# Fitting a helical minibinder to Rv2636

The binder covers two neighboring patches on Rv2636, a putative O-phosphotransferase from Mycobacterium tuberculosis. One is a helix near the N-terminus, where arginines flank a nonpolar strip of methionine, leucine and alanine. The other, near the C-terminus, offers a tyrosine and a methionine beside polar and basic residues.

Target sequence: MINPTRARRMRYRLAAMAGMPEGKLILLNGGSSAGKTSLALAFQDLAAECWMHIGIDLFWFALPPEQLDLARVRPEYYTWDSAVEADGLEWFTVHPGPILDLAMHSRYRAIRAYLDNGMNVIADDVIWTREWLVDALRVFEGCRVWMVGVHVSDEEGARRELERGDRHPGWNRGSARAAHADAEYDFELDTTATPVHELARELHESYQACPYPMAFNRLRKRFLS

Starting binder, 63 residues: SVEAILALVDDIGGVNVGLALIDEGLATVPDMERVVALTKNPRQKAILQEFVRQMKEEEEAER

Folding the sequences together gives this model.
């Protein structure tokens, strides 16, 4: 057995040589209205150490509000498609334009800066495109990242959208399909019928039991060869 | 156990396996050399080789 002082010194040395950030990332990926924000906040409250909540909405809604108005098409920000599907539920999907893409890619670099300085981050995300996923895989190289899938049934997601009233109908269904399409996860959580505080406890326990996450390494093998 | 941790090398990478051995108090020069041998990623392998070299140097200086 290595004595504790020597082990601590050895750990710091290897991590430094590898350029490993001290900060850790829990990345909650899933559709709009899947409960990711509530889950992130509950996890923050539960954890003994500091976790900053930095979500996609912080960056998306930092863009000029007039340019995000669905009543006017601004292709340089985003366009969309929508349809009513065979079951009568709507589907709405976003196609990022160059300005939105710039903001979204930049958010991963902003998060990386916190990790590099030793801040832990829990981030709720909707990874709309494969290109965003691939960029996250590159930006977070060397970081410990727990990739977490957050799911909700289509019926419950649509119900939550209606009650909120601040999203186009079908945003949950469309964003969930996009976010999960290429993803692999260390953990998956379903918010349909389980209270958020119980899921936060489950997430915390799962994170503690898995000190070296695997999903990002598998995704890099798949997408970055 | 050392064997259980070494089995993870392809899943989490050699550097993380080395860190896991350190965290469990199991990081010896021979076991870290096994991590080097099992590590396929050239960048991580080089980092681990230099780390092992430093471990050997530190053990010698402590005599």
């Amino acid at each position: 057995m290595i004595n504790p002082t020597r082990a601590r010194r050895m750990r710091y040395r290897l991590a430094a040589m590898a350029g490993m950030p001290e900060g850790k990332l829990i990345l909650l990926n899933g559709g709009s209205s899947a409960g990711k924000t509530s889950l992130a906040l509950a996890f923050q409250d539960l954890a003994a150490e500091c976790w900053m909540h930095i979500g996609i909405d912080l960056f998306w809604f930092a863009l000029p509000p007039e340019q995000l108005d669905l009543a006017r098409v601004r292709p340089e920000y985003y366009t969309w498609d929508s349809a009513v599907e065979a079951d009568g539920l709507e589907w709405f999907t976003v196609h990022p334009g160059p300005i939105l893409d710039l903001a979204m890619h930049s958010r991963y670099r902003a998060i990386r800066a916190y990790l590099d300085n030793g801040m832990n981050v829990i981030a709720d995300d909707v990874i709309w495109t494969r290109e965003w996923l691939v960029d996250a895989l590159r930006v977070f190289e060397g970081c410990r990242v727990w990739m977490v899938g957050v799911h909700v049934s289509d019926e419950e997601g649509a119900r939550r959208e209606l009650e909120r009233g601040d999203r186009h109908p079908g945003w949950n269904r469309g964003s969930a399909r996009a976010a999960h399409a290429d993803a692999e996860y260390d953990f998956e959580l379903d918010t349909t019928a389980t209270p958020v505080h119980e899921l936060a406890r489950e997430l915390h326990e799962s994170y503690q039991a898995c000190p070296y996450p695997m999903a990002f390494n598998r995704l890099r093998k798949r997408f970055l060869s | 156990s050392v064997e259980a941790i070494l089995a993870l090398v392809d899943d989490i990478g050699g550097v993380n396996v080395g860190l896991a051995l350190i965290d469990e108090g199991l990081a010896t020069v021979p076991d870290m050399e096994r991590v080097v041998a099992l590590t396929k990623n050239p960048r991580q392998k080089a980092i681990l080789q230099e780390f092992v070299r430093q471990m050997k140097e530190e053990e010698e200086a402590e005599r």

All structures and outcomes here are computed, and none has been confirmed by experiment. Each design is built from, and compared with, the best sequence so far, called the reference.

## Design 1

The first substitutions are N16M and E59D. The binder's Asn16, in helix 2, rests against target Tyr212, while Glu59, in helix 4, grazes target Arg6.

Predicted affinity is essentially unchanged, and the starting binder remains the reference. Met16 reaches target Met20 and Arg144 as well as Tyr212, and Asp59 forms a salt bridge with Arg6. However, binder Leu19 and Asp23 lose contacts with Tyr212, which may offset the gains.

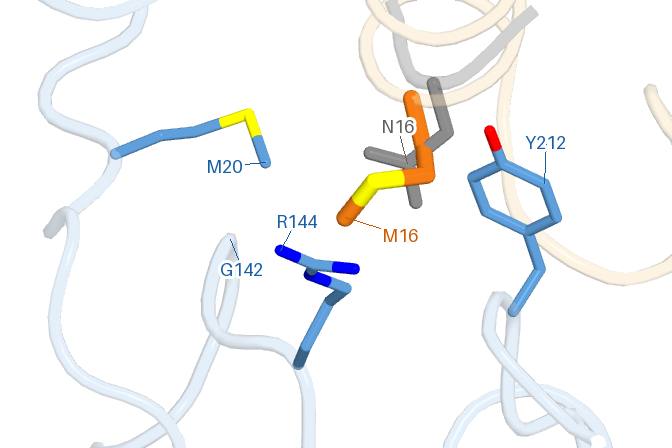
N16M beside target Met20, Arg144 and Tyr212, with the old side chain gray, the new one orange and target residues blue. Only one of the repeated predictions is pictured each time, with dashes for its possible hydrogen bonds; only those that persist from model to model count as bonds in the text.

## Design 2

I47L and M55V alter helix 4, where Ile47 touches target Met17 and Ala18, and Met55 lies on target Met10.

The design scores below the reference and is dropped. Leu47 keeps the same partners, but Val55 hardly reaches Met10, suggesting that valine is too short here.

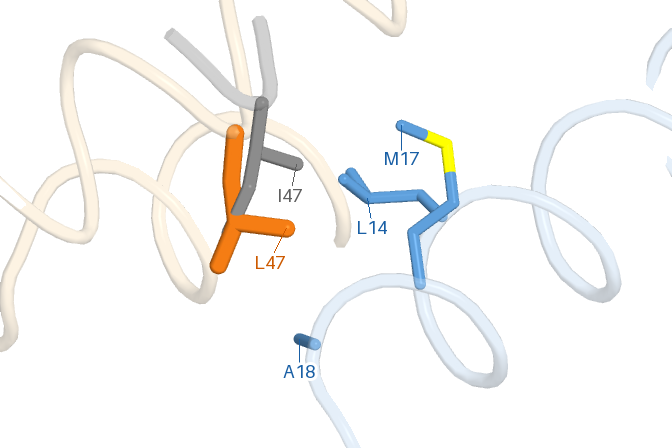
I47L beside target Leu14, Met17 and Ala18.

## Design 3

This design combines D11E, N16D, V29I and Q49E. Asp11, in helix 1, touches target Met214 and has a backbone hydrogen bond with target Asn217. Asn16 meets target Tyr212, while Val29 and Gln49 lack steady partners.

Predicted affinity probably falls, so the reference stands. Glu11 pairs with target Arg218, but Asp16 only brushes target Met20, and binder positions 12, 16 and 19 all lose their packing against Tyr212. Uncovering that ring may cost more than the salt bridge returns.

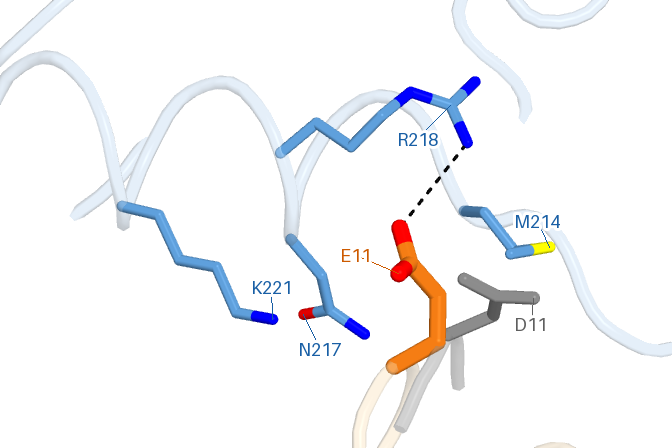
D11E among target Met214, Asn217, Arg218 and Lys221.

## Design 4

Next come N16F, F51L and M55E. Asn16 contacts target Tyr212; Phe51, in helix 4, spans target Met10, Arg13, Leu14 and Met17; and Met55 also touches Met10.

The combination is predicted to weaken binding and is not kept. Phe16 covers target Met20, Arg144 and Tyr212, Leu51 retains the three nonpolar partners, and Glu55 forms salt bridges with target Arg6, Arg9 and Arg13. These contacts look favorable and do not explain the result, though losses elsewhere, including binder Asp11's bond to Asn217, may contribute.

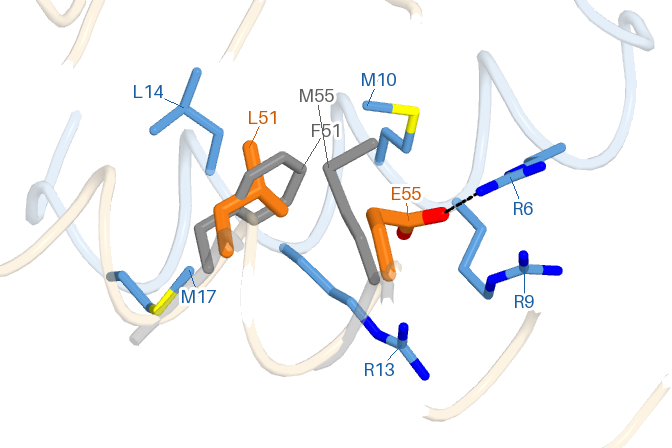
F51L and M55E facing target Arg6, Arg9, Met10, Arg13, Leu14 and Met17.

## Design 5

N16F and F51L now appear as a pair, replacing the asparagine on target Tyr212 and the phenylalanine on the target's N-terminal helix.

Predicted affinity rises sharply, and this becomes the reference. Phe16 lies against target Arg144 and Tyr212, Leu51 fits against target Met10, Leu14 and Met17, and binder Asp11 gains a salt bridge with target Arg218. An aromatic ring plausibly suits the flat faces of tyrosine and arginine, while leucine may sit more easily on the helix. Neither substitution can be credited separately.

Design 4 differs only by M55E, so that substitution is costly in this background despite its salt bridges.

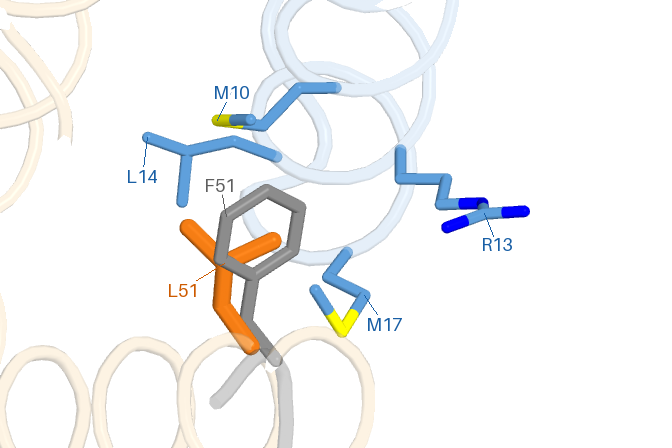
F51L against target Met10, Arg13, Leu14 and Met17.

## Design 6

Q54M and M55E change adjacent residues in helix 4. Gln54 lightly contacts target Arg13 and Met17, and Met55 rests on target Met10.

The pair scores far below the reference and is discarded. Met54 leans on Arg13, and Glu55 again pairs with three arginines, but binder Glu58 loses its salt bridge to target Arg6, as does Asp11 to target Arg218. The new glutamate may partly compete for charges that already have a partner.

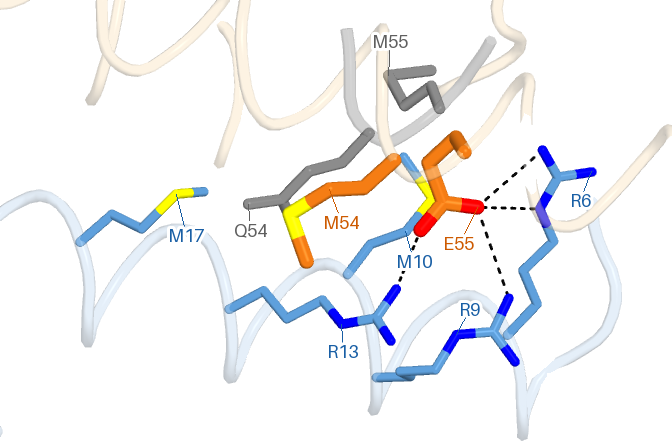
Q54M and M55E near target Arg6, Arg9, Met10, Arg13 and Met17.

## Design 7

Here A20R and K56R accompany Q54M and M55E. Ala20, in helix 2, touches target Tyr212, Gln54 and Met55 face the target's N-terminal helix, and Lys56 has no steady partner.

Predicted affinity falls steeply, leaving the reference in place. The binder cannot be placed reliably on the target, so no contact offers an explanation.

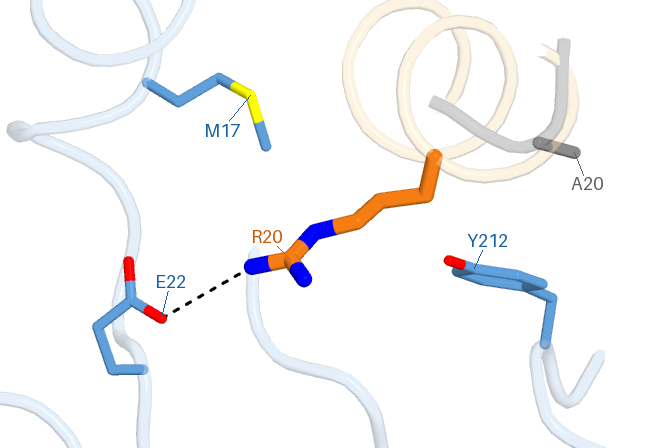
A20R with target Met17, Glu22 and Tyr212.

## Design 8

The substitutions are D11R and L19F. Asp11 engages target Met214, Asn217 and Arg218, while Leu19, in helix 2, nestles among target Arg11, Leu14, Met20 and Tyr212.

This design is predicted to weaken binding greatly and is set aside. Its placement is also uncertain. Charge reversal beside Arg218 could cause repulsion, and phenylalanine could crowd the leucine's space, but both ideas are conjecture.

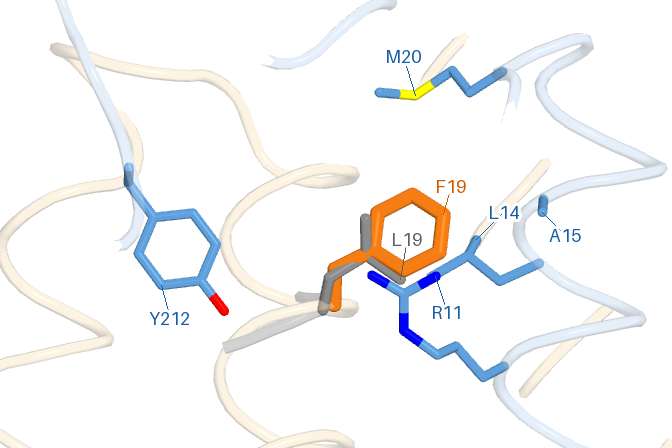
L19F with target Arg11, Leu14, Ala15, Met20 and Tyr212.

## Design 9

F16M, L51F and E62A come together. Phe16 contacts target Arg144 and Tyr212, Leu51 covers the target's nonpolar strip, and Glu62 has no lasting contact in the reference.

The result scores far below the reference, which is retained. Met16 adds target Met20 and Phe51 regains target Arg13, yet binder Leu19 leaves Tyr212 and Asp11 loses its bridge to target Arg218. Shape at positions 16 and 51 seems to matter more than how widely a side chain reaches.

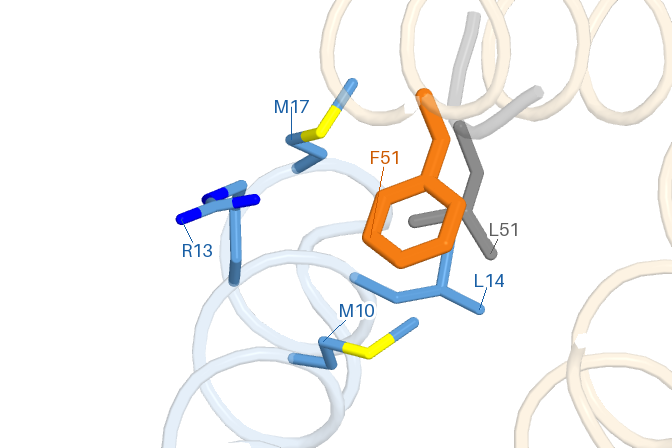
L51F against target Met10, Arg13, Leu14 and Met17.

## Design 10

A20R and M55E replace the alanine on target Tyr212 and the methionine on target Met10.

A large fall in predicted affinity rules the pair out. Arg20 stays on Tyr212 and Glu55 engages the arginine cluster, but binder Asp11 loses target Met214 and Arg218, and binder Ile12 loses Tyr212. Loosening of helix 1 may outweigh the added salt bridges.

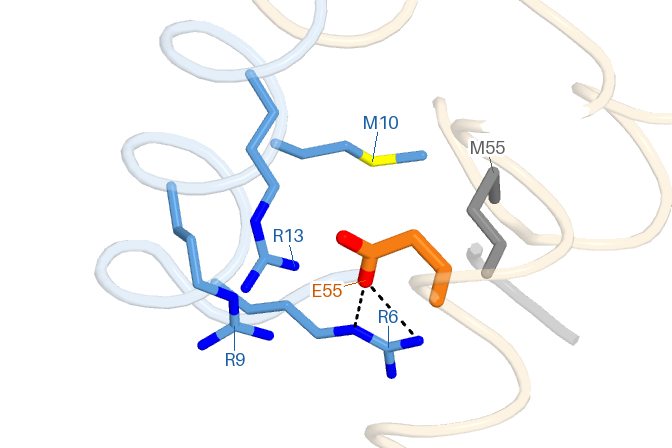
M55E among target Arg6, Arg9, Met10 and Arg13.

## Design 11

This design carries A20R, D31I, Q54M and M55E. Asp31, in helix 3, has no steady target contact. Ala20 touches target Tyr212, Gln54 skims target Arg13 and Met17, and Met55 meets target Met10.

It scores slightly above the reference, and all four substitutions are carried forward. Arg20 lies on Tyr212, Met54 on Arg13, and Glu55 bridges target Arg6, Arg9 and Arg13 while still touching Met10.

Designs 6, 7 and 10 share some of these substitutions but lack D31I. Ile31 has no steady partner either, so the contacts leave the reversal unexplained. An effect on the binder's own fold or charge is possible.

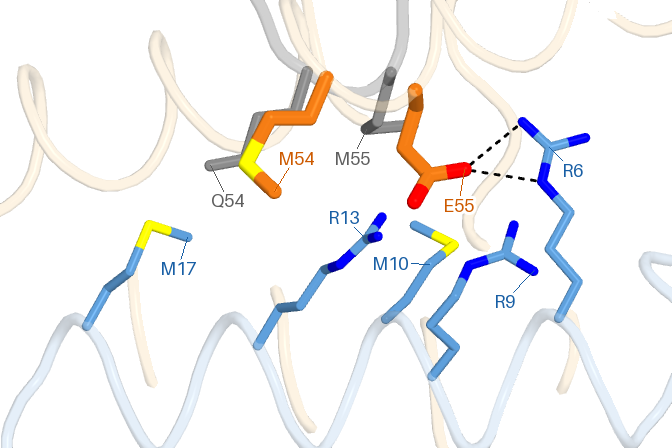
Q54M and M55E facing target Arg6, Arg9, Met10, Arg13 and Met17.

## Design 12

F16M and A46S join the reversions M54Q and E55M. Phe16 sits on target Arg144 and Tyr212, Met54 and Glu55 engage the target's arginine cluster, and Ala46 has no steady partner.

Predicted affinity falls a long way, and the reference holds. Met16 touches target Met20 and Arg144 but leaves Tyr212, as does binder Leu19. Gln54 makes only faint contact, and Met55 cannot form salt bridges. Losses on either patch could be responsible.

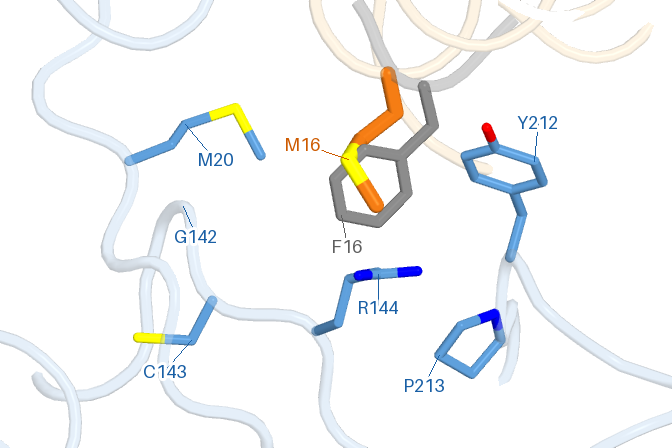
F16M beside target Met20, Arg144 and Tyr212.

## Design 13

The substitutions are F16M, R20F, R43G and E58K. Phe16 and Arg20 share target Tyr212. In helix 4, Arg43 hydrogen-bonds to the backbone of target Ala18, and Glu58 pairs with target Arg9 and Arg13.

Together they are predicted to weaken binding markedly, and none is kept. Met16 and Phe20 both touch Tyr212, but Gly43 loses the hydrogen bond and Lys58 puts positive charge beside two arginines. Repulsion is a likely contributor.

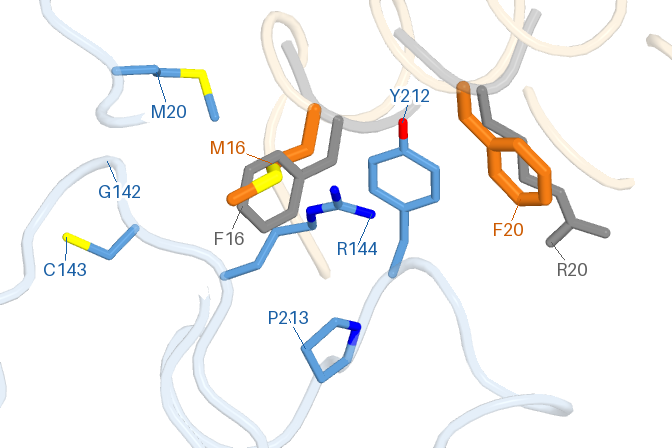
F16M and R20F near target Met20, Arg144, Tyr212 and Pro213.

## Design 14

A4E, V29T and N41D fall in helix 1, helix 3 and a loop, respectively. Val29 just reaches target Arg6, while Ala4 and Asn41 have no steady contacts.

Predicted affinity rises slightly, making this the new reference. Threonine resembles valine in shape but carries a hydroxyl, and Thr29 hydrogen-bonds to Arg6. Glu4 and Asp41 gain no partners, although their charge might complement this basic surface from a distance.

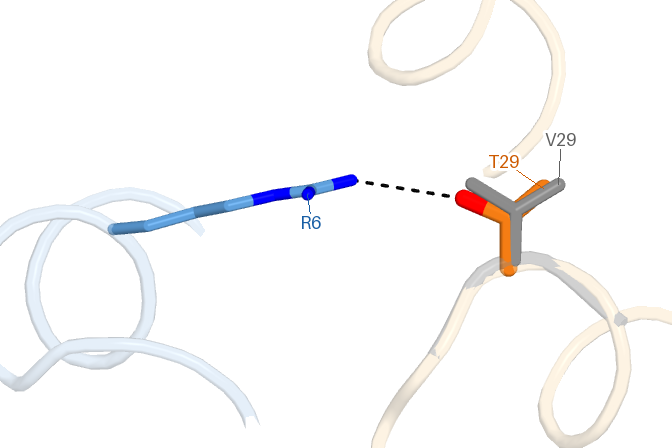
V29T beside target Arg6.

## Design 15

F16Q accompanies L51F, M54Q and E55M. Phe16 contacts target Arg144 and Tyr212, while Leu51, Met54 and Glu55 line the target's N-terminal helix.

The design scores far below the reference and is dropped. Gln16 touches only target Met20, Phe51 again reaches target Arg13, and the salt bridges from position 55 disappear. Losing the Phe16 and Leu51 pair is a plausible cause, consistent with Design 9.

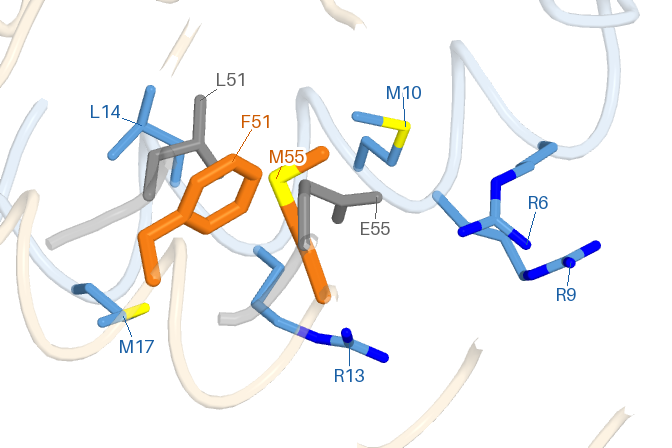
L51F and E55M against target Arg6, Arg9, Met10, Arg13, Leu14 and Met17.

## What the predictions favor

Design 14 is the best overall and scores far above the starting binder. It carries A4E, N16F, A20R, V29T, D31I, N41D, F51L, Q54M and M55E.

Final sequence: SVEEILALVDDIGGVFVGLRLIDEGLATTPIMERVVALTKDPRQKAILQELVRMEKEEEEAER

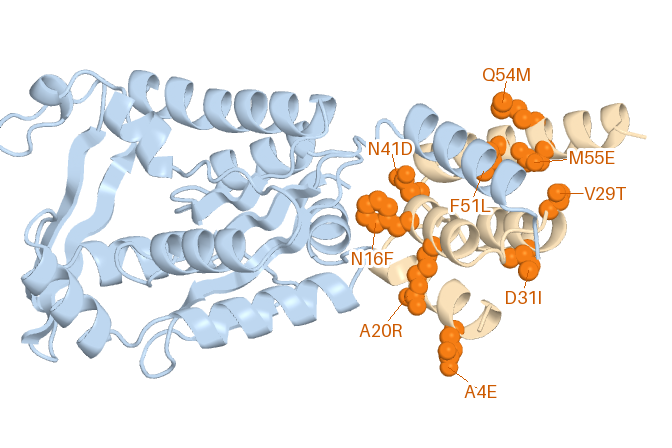
The final complex, with the target pale blue, the binder pale orange and side chains that differ from the start as orange spheres.

The predictions favor a well-fitted nonpolar center. The clearest gain pairs phenylalanine at binder position 16, against target Arg144 and Tyr212, with leucine at 51, against target Met10, Leu14 and Met17. The binder's aliphatic Val15, Leu19, Ile22, Ile47 and Leu48 complete this surface.

Around it, the models favor mostly acidic and hydrogen-bonding side chains. Binder Asp11 meets target Arg218, Asp23 meets target Arg11, Thr29 meets target Arg6, and Glu58 meets target Arg9 and Arg13. Binder Arg43 supplies the opposite charge for target Glu141. Glutamate at 55 depends on context, appearing in improved designs only alongside Arg20, Ile31 and Met54.

Changes to avoid, though each is seen only in combination, include positive charge at binder positions 11 and 58, extra bulk at 19, valine at 55 and replacement of Phe16. An added salt bridge does not guarantee higher predicted affinity, so weigh it against the contacts lost across both patches.